The target is the putative ATP-dependent RNA helicase TDRD12 from Bombyx mori.

Target sequence: LSKPKICWSQNKNTVKLKILIAGIEDYKLKIEDRAVAFSANHCDVEYGFKLELYGVVDVNKSRHSNKGQYVLVTMTKLMCRNWLALT

Starting antibody Fv, with the heavy chain (HC) and light chain (LC) each numbered sequentially: VH: QVQLVQSGAEVKKPGASVKVSCKAFGYTFTDYYMHWVRQAPGQGLEWVGWINPDSGGTNYAQKFQGRVTMTRDTSISTAYMELSRLRSDDTAVYYCARYDEYFDWGAFDIWGQGTMVTVSS VL: DIQMTQSPSSVSASVGDRVTIACRASQDISSYLNWYQQRPGKAPQLLIYAASSLQSGVPSRFSGSGSGTDFTLTINSLQPEDFATYYCQQYDSFPLTFGGGTKLEIK

The two are predicted to dock like this:
Amino acid sequence: LSKPKICWSQNKNTVKLKILIAGIEDYKLKIEDRAVAFSANHCDVEYGFKLELYGVVDVNKSRHSNKGQYVLVTMTKLMCRNWLALT
Amino acid sequence: QVQLVQSGAEVKKPGASVKVSCKAFGYTFTDYYMHWVRQAPGQGLEWVGWINPDSGGTNYAQKFQGRVTMTRDTSISTAYMELSRLRSDDTAVYYCARYDEYFDWGAFDIWGQGTMVTVSS
Amino acid sequence: DIQMTQSPSSVSASVGDRVTIACRASQDISSYLNWYQQRPGKAPQLLIYAASSLQSGVPSRFSGSGSGTDFTLTINSLQPEDFATYYCQQYDSFPLTFGGGTKLEIK
Repeated sequence: LSKPKICWSQNKNTVKLKILIAGIEDYKLKIEDRAVAFSANHCDVEYGFKLELYGVVDVNKSRHSNKGQYVLVTMTKLMCRNWLALT
Repeated sequence: QVQLVQSGAEVKKPGASVKVSCKAFGYTFTDYYMHWVRQAPGQGLEWVGWINPDSGGTNYAQKFQGRVTMTRDTSISTAYMELSRLRSDDTAVYYCARYDEYFDWGAFDIWGQGTMVTVSS
Repeated sequence: DIQMTQSPSSVSASVGDRVTIACRASQDISSYLNWYQQRPGKAPQLLIYAASSLQSGVPSRFSGSGSGTDFTLTINSLQPEDFATYYCQQYDSFPLTFGGGTKLEIK
């Protein structure tokens, strides 16, 4: 099971996670209060990970989309403050 | 000076193939995805696909899947788009465009001058 | 696919006028919207990215606004060089899609 490269950024309200897989057609992504899980099959490679997040997110105000060159996950923080790390 | 320079106009018959080139100047070719966008006469813009010049990886809009092939030659900083089994509704100006991005934003900041491809019997 | 609908398809205006052009997405695209200007016979040029950010070198009479599904391009005090076709383009989700264009003509 391969772990894709990721990068992230934040502001006080939001954590954005880029999952660096280009040209993906299908993926599964689950956002929980303090975790995010990803899985996909792409070019005969199985990708997956689960991250335990530093802080708590509002699942109902979080989203994700396939931007073509990567998958973007946008998570709304429950508490409007900067995190010290992603996890 | 950043620019993209495309090959000249082509006239083709239905069923033929066309290969358009796009040479990059003034920036590191492998640092930016190259996209192709077409525009039929008097019509709007239609996204065709992209190539990652570093890896050679590609992704195509569904309507072109199976008919389009995007390649590149990094030694001369040139991207190519080949469209096969041409039909009259493939008549369009074909643009290459550099996709510039910063984290989660992105845009076509540099466009080639366009290559007119005319498909007529 | 995300459909982008522009209105109006064309507009006639005079130099000095204020013009607004609308773009609607078929689903929420946050602020992942760009605007391009295409003068006759020329390639498109980037005007605005991220819904409201002006590209370097673009005059301040251009502005963009909107989020979610409804977006607007505004040109204040129209100049002769602004007569062109304008396209919105979403980059929230693959595949990338453009609006149908709005042609701005001199009255």

All structures and outcomes here are computed rather than measured, so real binding may differ.

What happens when HC F103W and HC W105Y swap aromatic rings in CDR-H3? The prediction hardly moves, leaving the starting design as the current lead. Like the phenylalanine, HC W103 lies against target strand residues C7, W8, S9, K16 and K18. It also reaches target L72, but gives up a backbone hydrogen bond to K18. Neither ring at HC 105 makes a lasting contact.

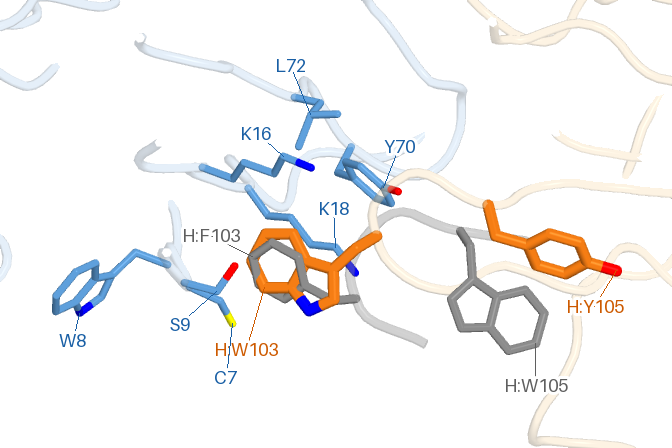
HC F103W and HC W105Y, with old side chains in gray, new ones in orange, and target C7, W8, S9, K16, K18, Y70 and L72 in blue. Dashes in these pictures mark polar contacts in a single prediction; only those that persist from model to model count as bonds in the text.

How does HC F103W fare alongside LC S30Y? This design comes out level with the current lead and is set aside. In CDR-L1, the tyrosine rests against target R63, which the serine only grazed, but nearby LC D28 loses its backbone hydrogen bond to that arginine. The gain and loss may offset each other.

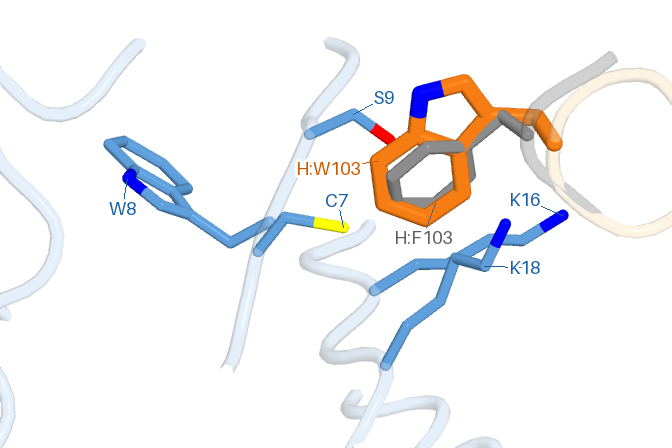
HC F103W beside target C7, W8, S9, K16 and K18.

What about combining HC N59K, HC F103W and LC S93W? The result is expected to be a stronger binder and becomes the current lead. In CDR-H2, the asparagine simply touched target G23. The lysine keeps that contact, hydrogen bonds to the glycine's backbone and reaches target E25 to form a salt bridge. In CDR-L3, the broad tryptophan ring covers target H64, S65 and N66, where serine made little contact. Since HC W103 repeats the phenylalanine's contacts, the other two mutations are the likelier contributors, though neither is tested alone.

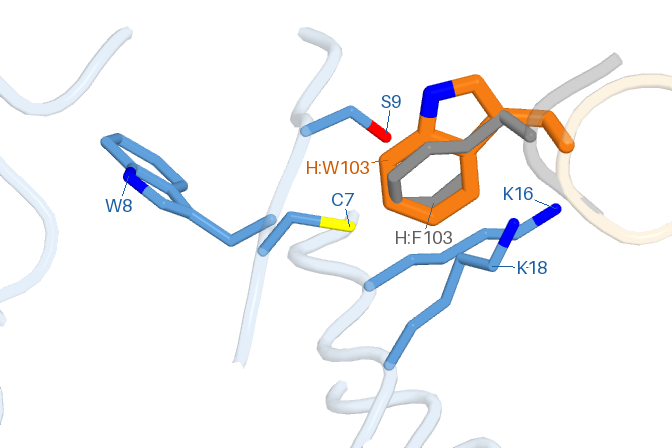
HC F103W with target strand residues C7, W8, S9, K16 and K18.

Does HC Y99W, in CDR-H3, make a difference? The calculation shows no real preference, so the tyrosine stays. Either ring only brushes target Q69, so the extra bulk seems to find little to hold.

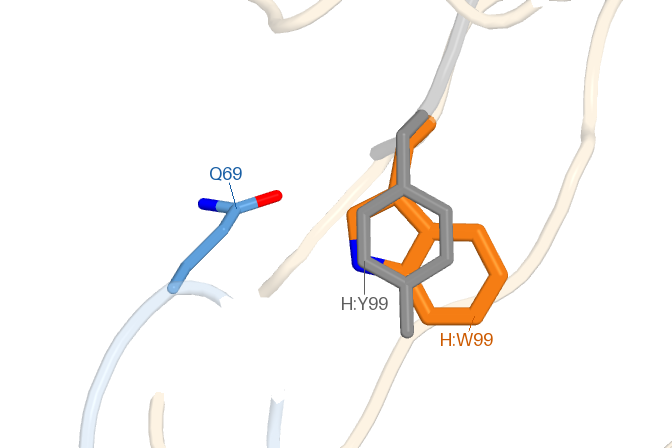
HC Y99W near target Q69.

What do HC G57Y and HC D100S do together? They tie with the current lead in the prediction and are not kept. Where the CDR-H2 glycine had no stable contact, tyrosine sits against target loop residues A22 and G23 and hydrogen bonds to the A22 backbone. HC 100 stays off the target, while its neighbor HC E101 loses a hydrogen bond to target Q69.

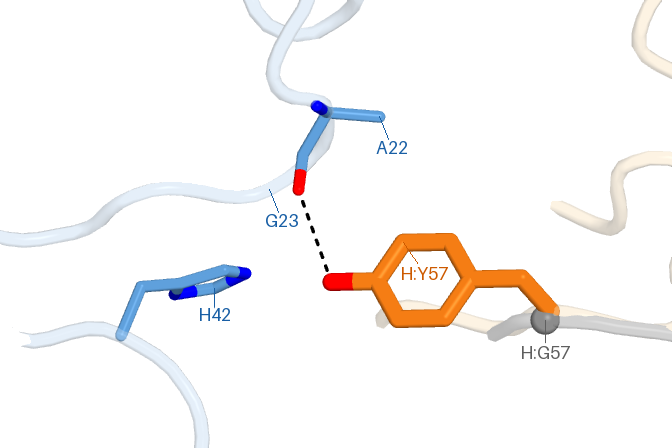
HC G57Y with target A22, G23 and H42.

How does CDR-L1 take to LC Y32W? The design is disfavored by the calculation, and the current lead stands. The tyrosine nestled against target K67 and L72, whereas tryptophan only skims R63 and K67. Some contacts appear elsewhere, but HC W103 loses its backbone hydrogen bond to target K18, and HC W50 and HC E101 let go of target Q69. The larger ring may fit poorly enough to shift the interface.

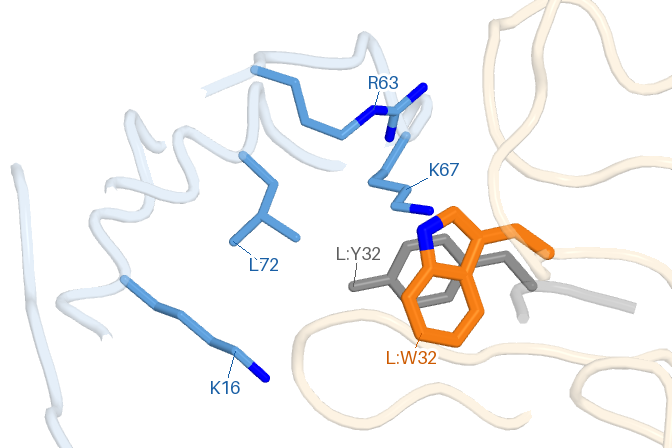
LC Y32W among target K16, R63, K67 and L72.

What does HC G57Y do by itself? Predicted binding is about the same, so the glycine remains. The tyrosine again engages target A22 and G23, and CDR-H3 picks up contacts, but packing is lost between HC K59 and target E25 and between LC W93 and target H64. This looks like a redistribution of contacts with no net benefit.

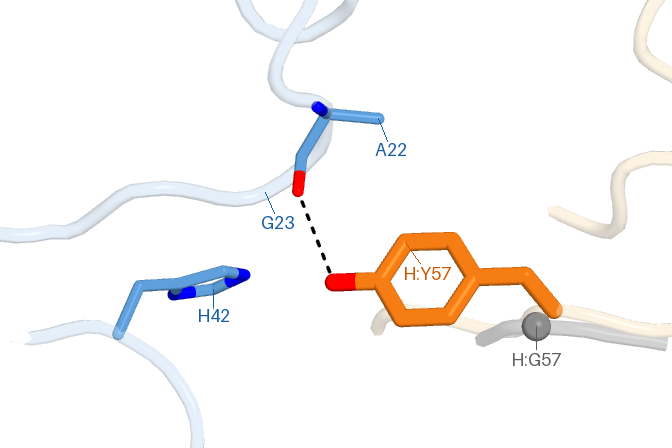
HC G57Y next to target A22, G23 and H42.

Where do HC Y33W and HC W105F take the design? It comes out ahead in the prediction, and both mutations join the current lead. In CDR-H1, tyrosine leaned on target Q69 alone, while the wider tryptophan spans Q69 and A22, linking two target loops. At HC 105, phenylalanine gives up a faint contact with target Y70. Elsewhere, HC E101 trades its hydrogen bond to target Q69 for a salt bridge with K18. The reach of HC W33 is a plausible explanation, but the two mutations are not tested separately.

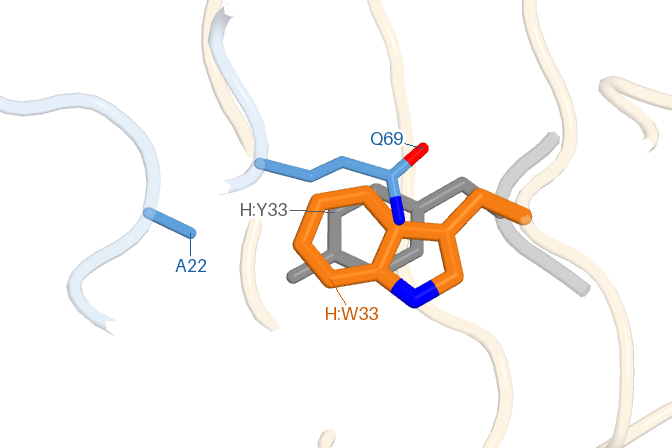
HC Y33W with target A22 and Q69.

Does adding a negative charge to CDR-H2 with HC S55E matter? The calculation is indifferent, and the mutation is dropped. Neither serine nor glutamate settles against the target, so the charge has no evident partner there.

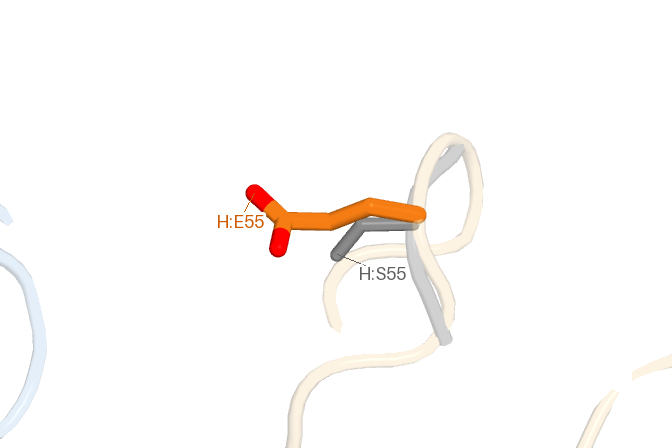
HC S55E, with no target residue near enough to draw.

And if HC S55E is paired with HC G57Y? This design is also on a par with the current lead in the prediction, and neither mutation is adopted. The glutamate remains unengaged. The tyrosine takes up target A22 and G23, but HC W50 loses its packing against A22 and HC K59 its packing against G23, suggesting competition for a small patch.

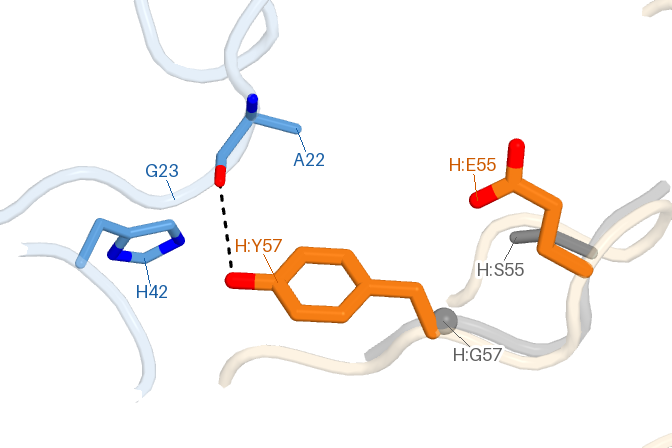
HC G57Y and HC S55E, shown with target A22, G23 and H42.

What comes of HC G57Y, HC Y99W and LC A50D together? Binding is expected to be similar, so the current lead is unchanged. HC Y57 gains target A22 as HC W50 releases both A22 and G23. HC W99 only grazes target Q69, as the tyrosine did, and LC 50 in CDR-L2 makes no lasting contact as either alanine or aspartate.

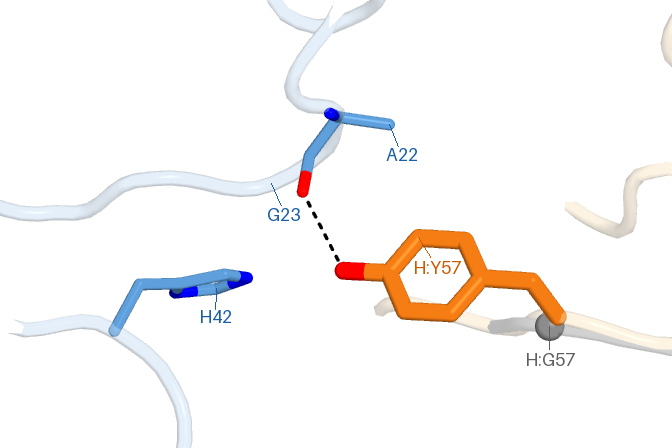
HC G57Y alongside target A22, G23 and H42.

What if HC D31G accompanies HC G57Y and HC Y99W instead? The prediction is again a draw, and nothing carries forward. HC 31 in CDR-H1 is off the interface before and after, and HC 99 stays at its margin. HC Y57 meets target A22, while HC W50 loses that loop and HC K59 loses its hydrogen bond to target G23.

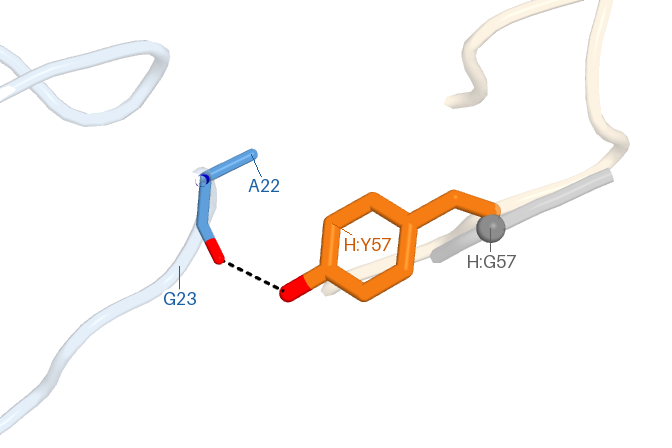
HC G57Y beside target A22 and G23.

How does the combination of HC D54N, HC Y99W and LC L96Y fare? It is favored by the calculation, and all three mutations enter the current lead. In CDR-L3, leucine had no stable contact, but the longer tyrosine, with its polar hydroxyl, hydrogen bonds to the backbone of target K67. LC Y91 also gains packing against that lysine, and HC E101 hydrogen bonds to target Y70, although salt bridges from HC E101 to target K18 and LC D92 to target K67 disappear. HC 54 remains off the target and HC Y99W was neutral alone in an earlier design, making LC L96Y the likeliest contributor, though this is an inference.

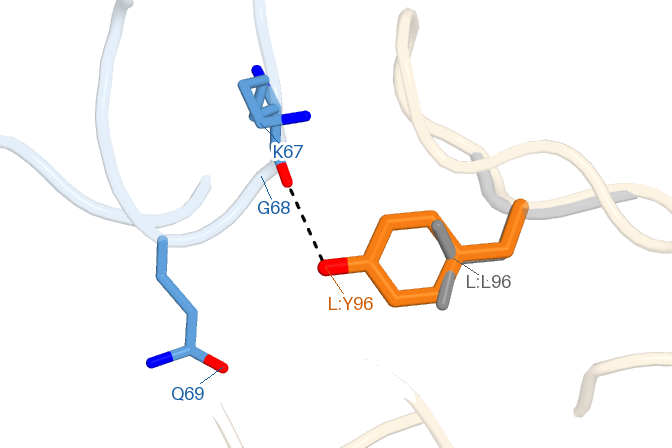
LC L96Y with target K67, G68 and Q69.

What does HC W103Y do in CDR-H3? It is expected to be a far weaker binder, so the tryptophan stays. HC W103 covered target C7, W8, S9, K16 and K18, with backbone hydrogen bonds to K18 and Y70, whereas tyrosine holds no steady contact at all. HC F105 now meets target K16 and K18, but HC D104 loses its salt bridge to K16 and its contact with L72. Since phenylalanine occupied this site in the starting design, a smaller ring is unlikely to be the whole problem. Tyrosine's hydroxyl may be hard to accommodate against this surface.

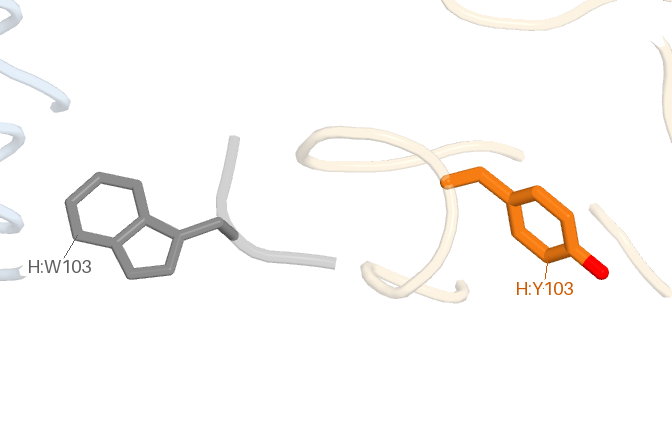
HC W103Y, with the old binder overlaid on the new pose and no target residue near enough to draw.

The best design overall carries HC Y33W, D54N, N59K, Y99W, F103W and W105F, plus LC S93W and L96Y. It comes out far ahead of the start in the prediction, with a confidently modelled interface.

Final sequence: VH: QVQLVQSGAEVKKPGASVKVSCKAFGYTFTDYWMHWVRQAPGQGLEWVGWINPNSGGTKYAQKFQGRVTMTRDTSISTAYMELSRLRSDDTAVYYCARWDEYWDFGAFDIWGQGTMVTVSS VL: DIQMTQSPSSVSASVGDRVTIACRASQDISSYLNWYQQRPGKAPQLLIYAASSLQSGVPSRFSGSGSGTDFTLTINSLQPEDFATYYCQQYDWFPYTFGGGTKLEIK

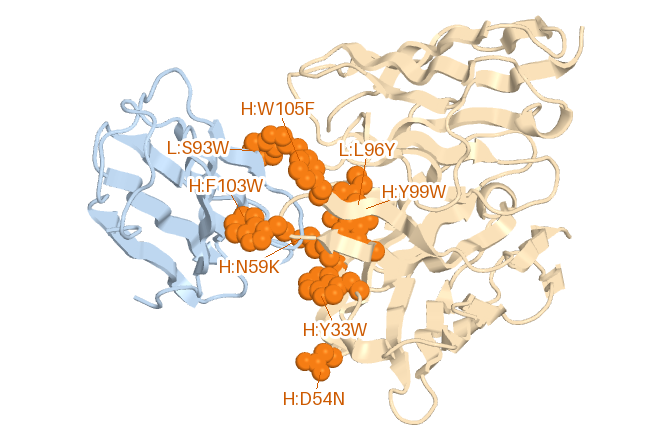
The final complex, with the target in pale blue, the binder in pale orange, and side chains that differ from the start as orange spheres.

Against this target's strands, the predictions favor tryptophan or phenylalanine at HC 103, with an acidic HC D104 facing target K16. At the loops, they favor designs with broad rings at HC 33 and HC 50 spanning target A22 and Q69, and a long, positive side chain at HC 59 reaching target E25.

On the light chain, the favored arrangement has LC Y32 against target K67 and L72, acidic LC D92 paired with target R63, and aromatic LC W93 and LC F94 along target S65, N66 and G68. LC Y91 and LC Y96 supply hydrogen bonds to target K67.

The predictions argue against tyrosine at HC 103 above all, and also against tryptophan at LC 32. They show no gain from added charges that lack a partner, or from a tyrosine at HC 57 on a loop that its neighbors already cover.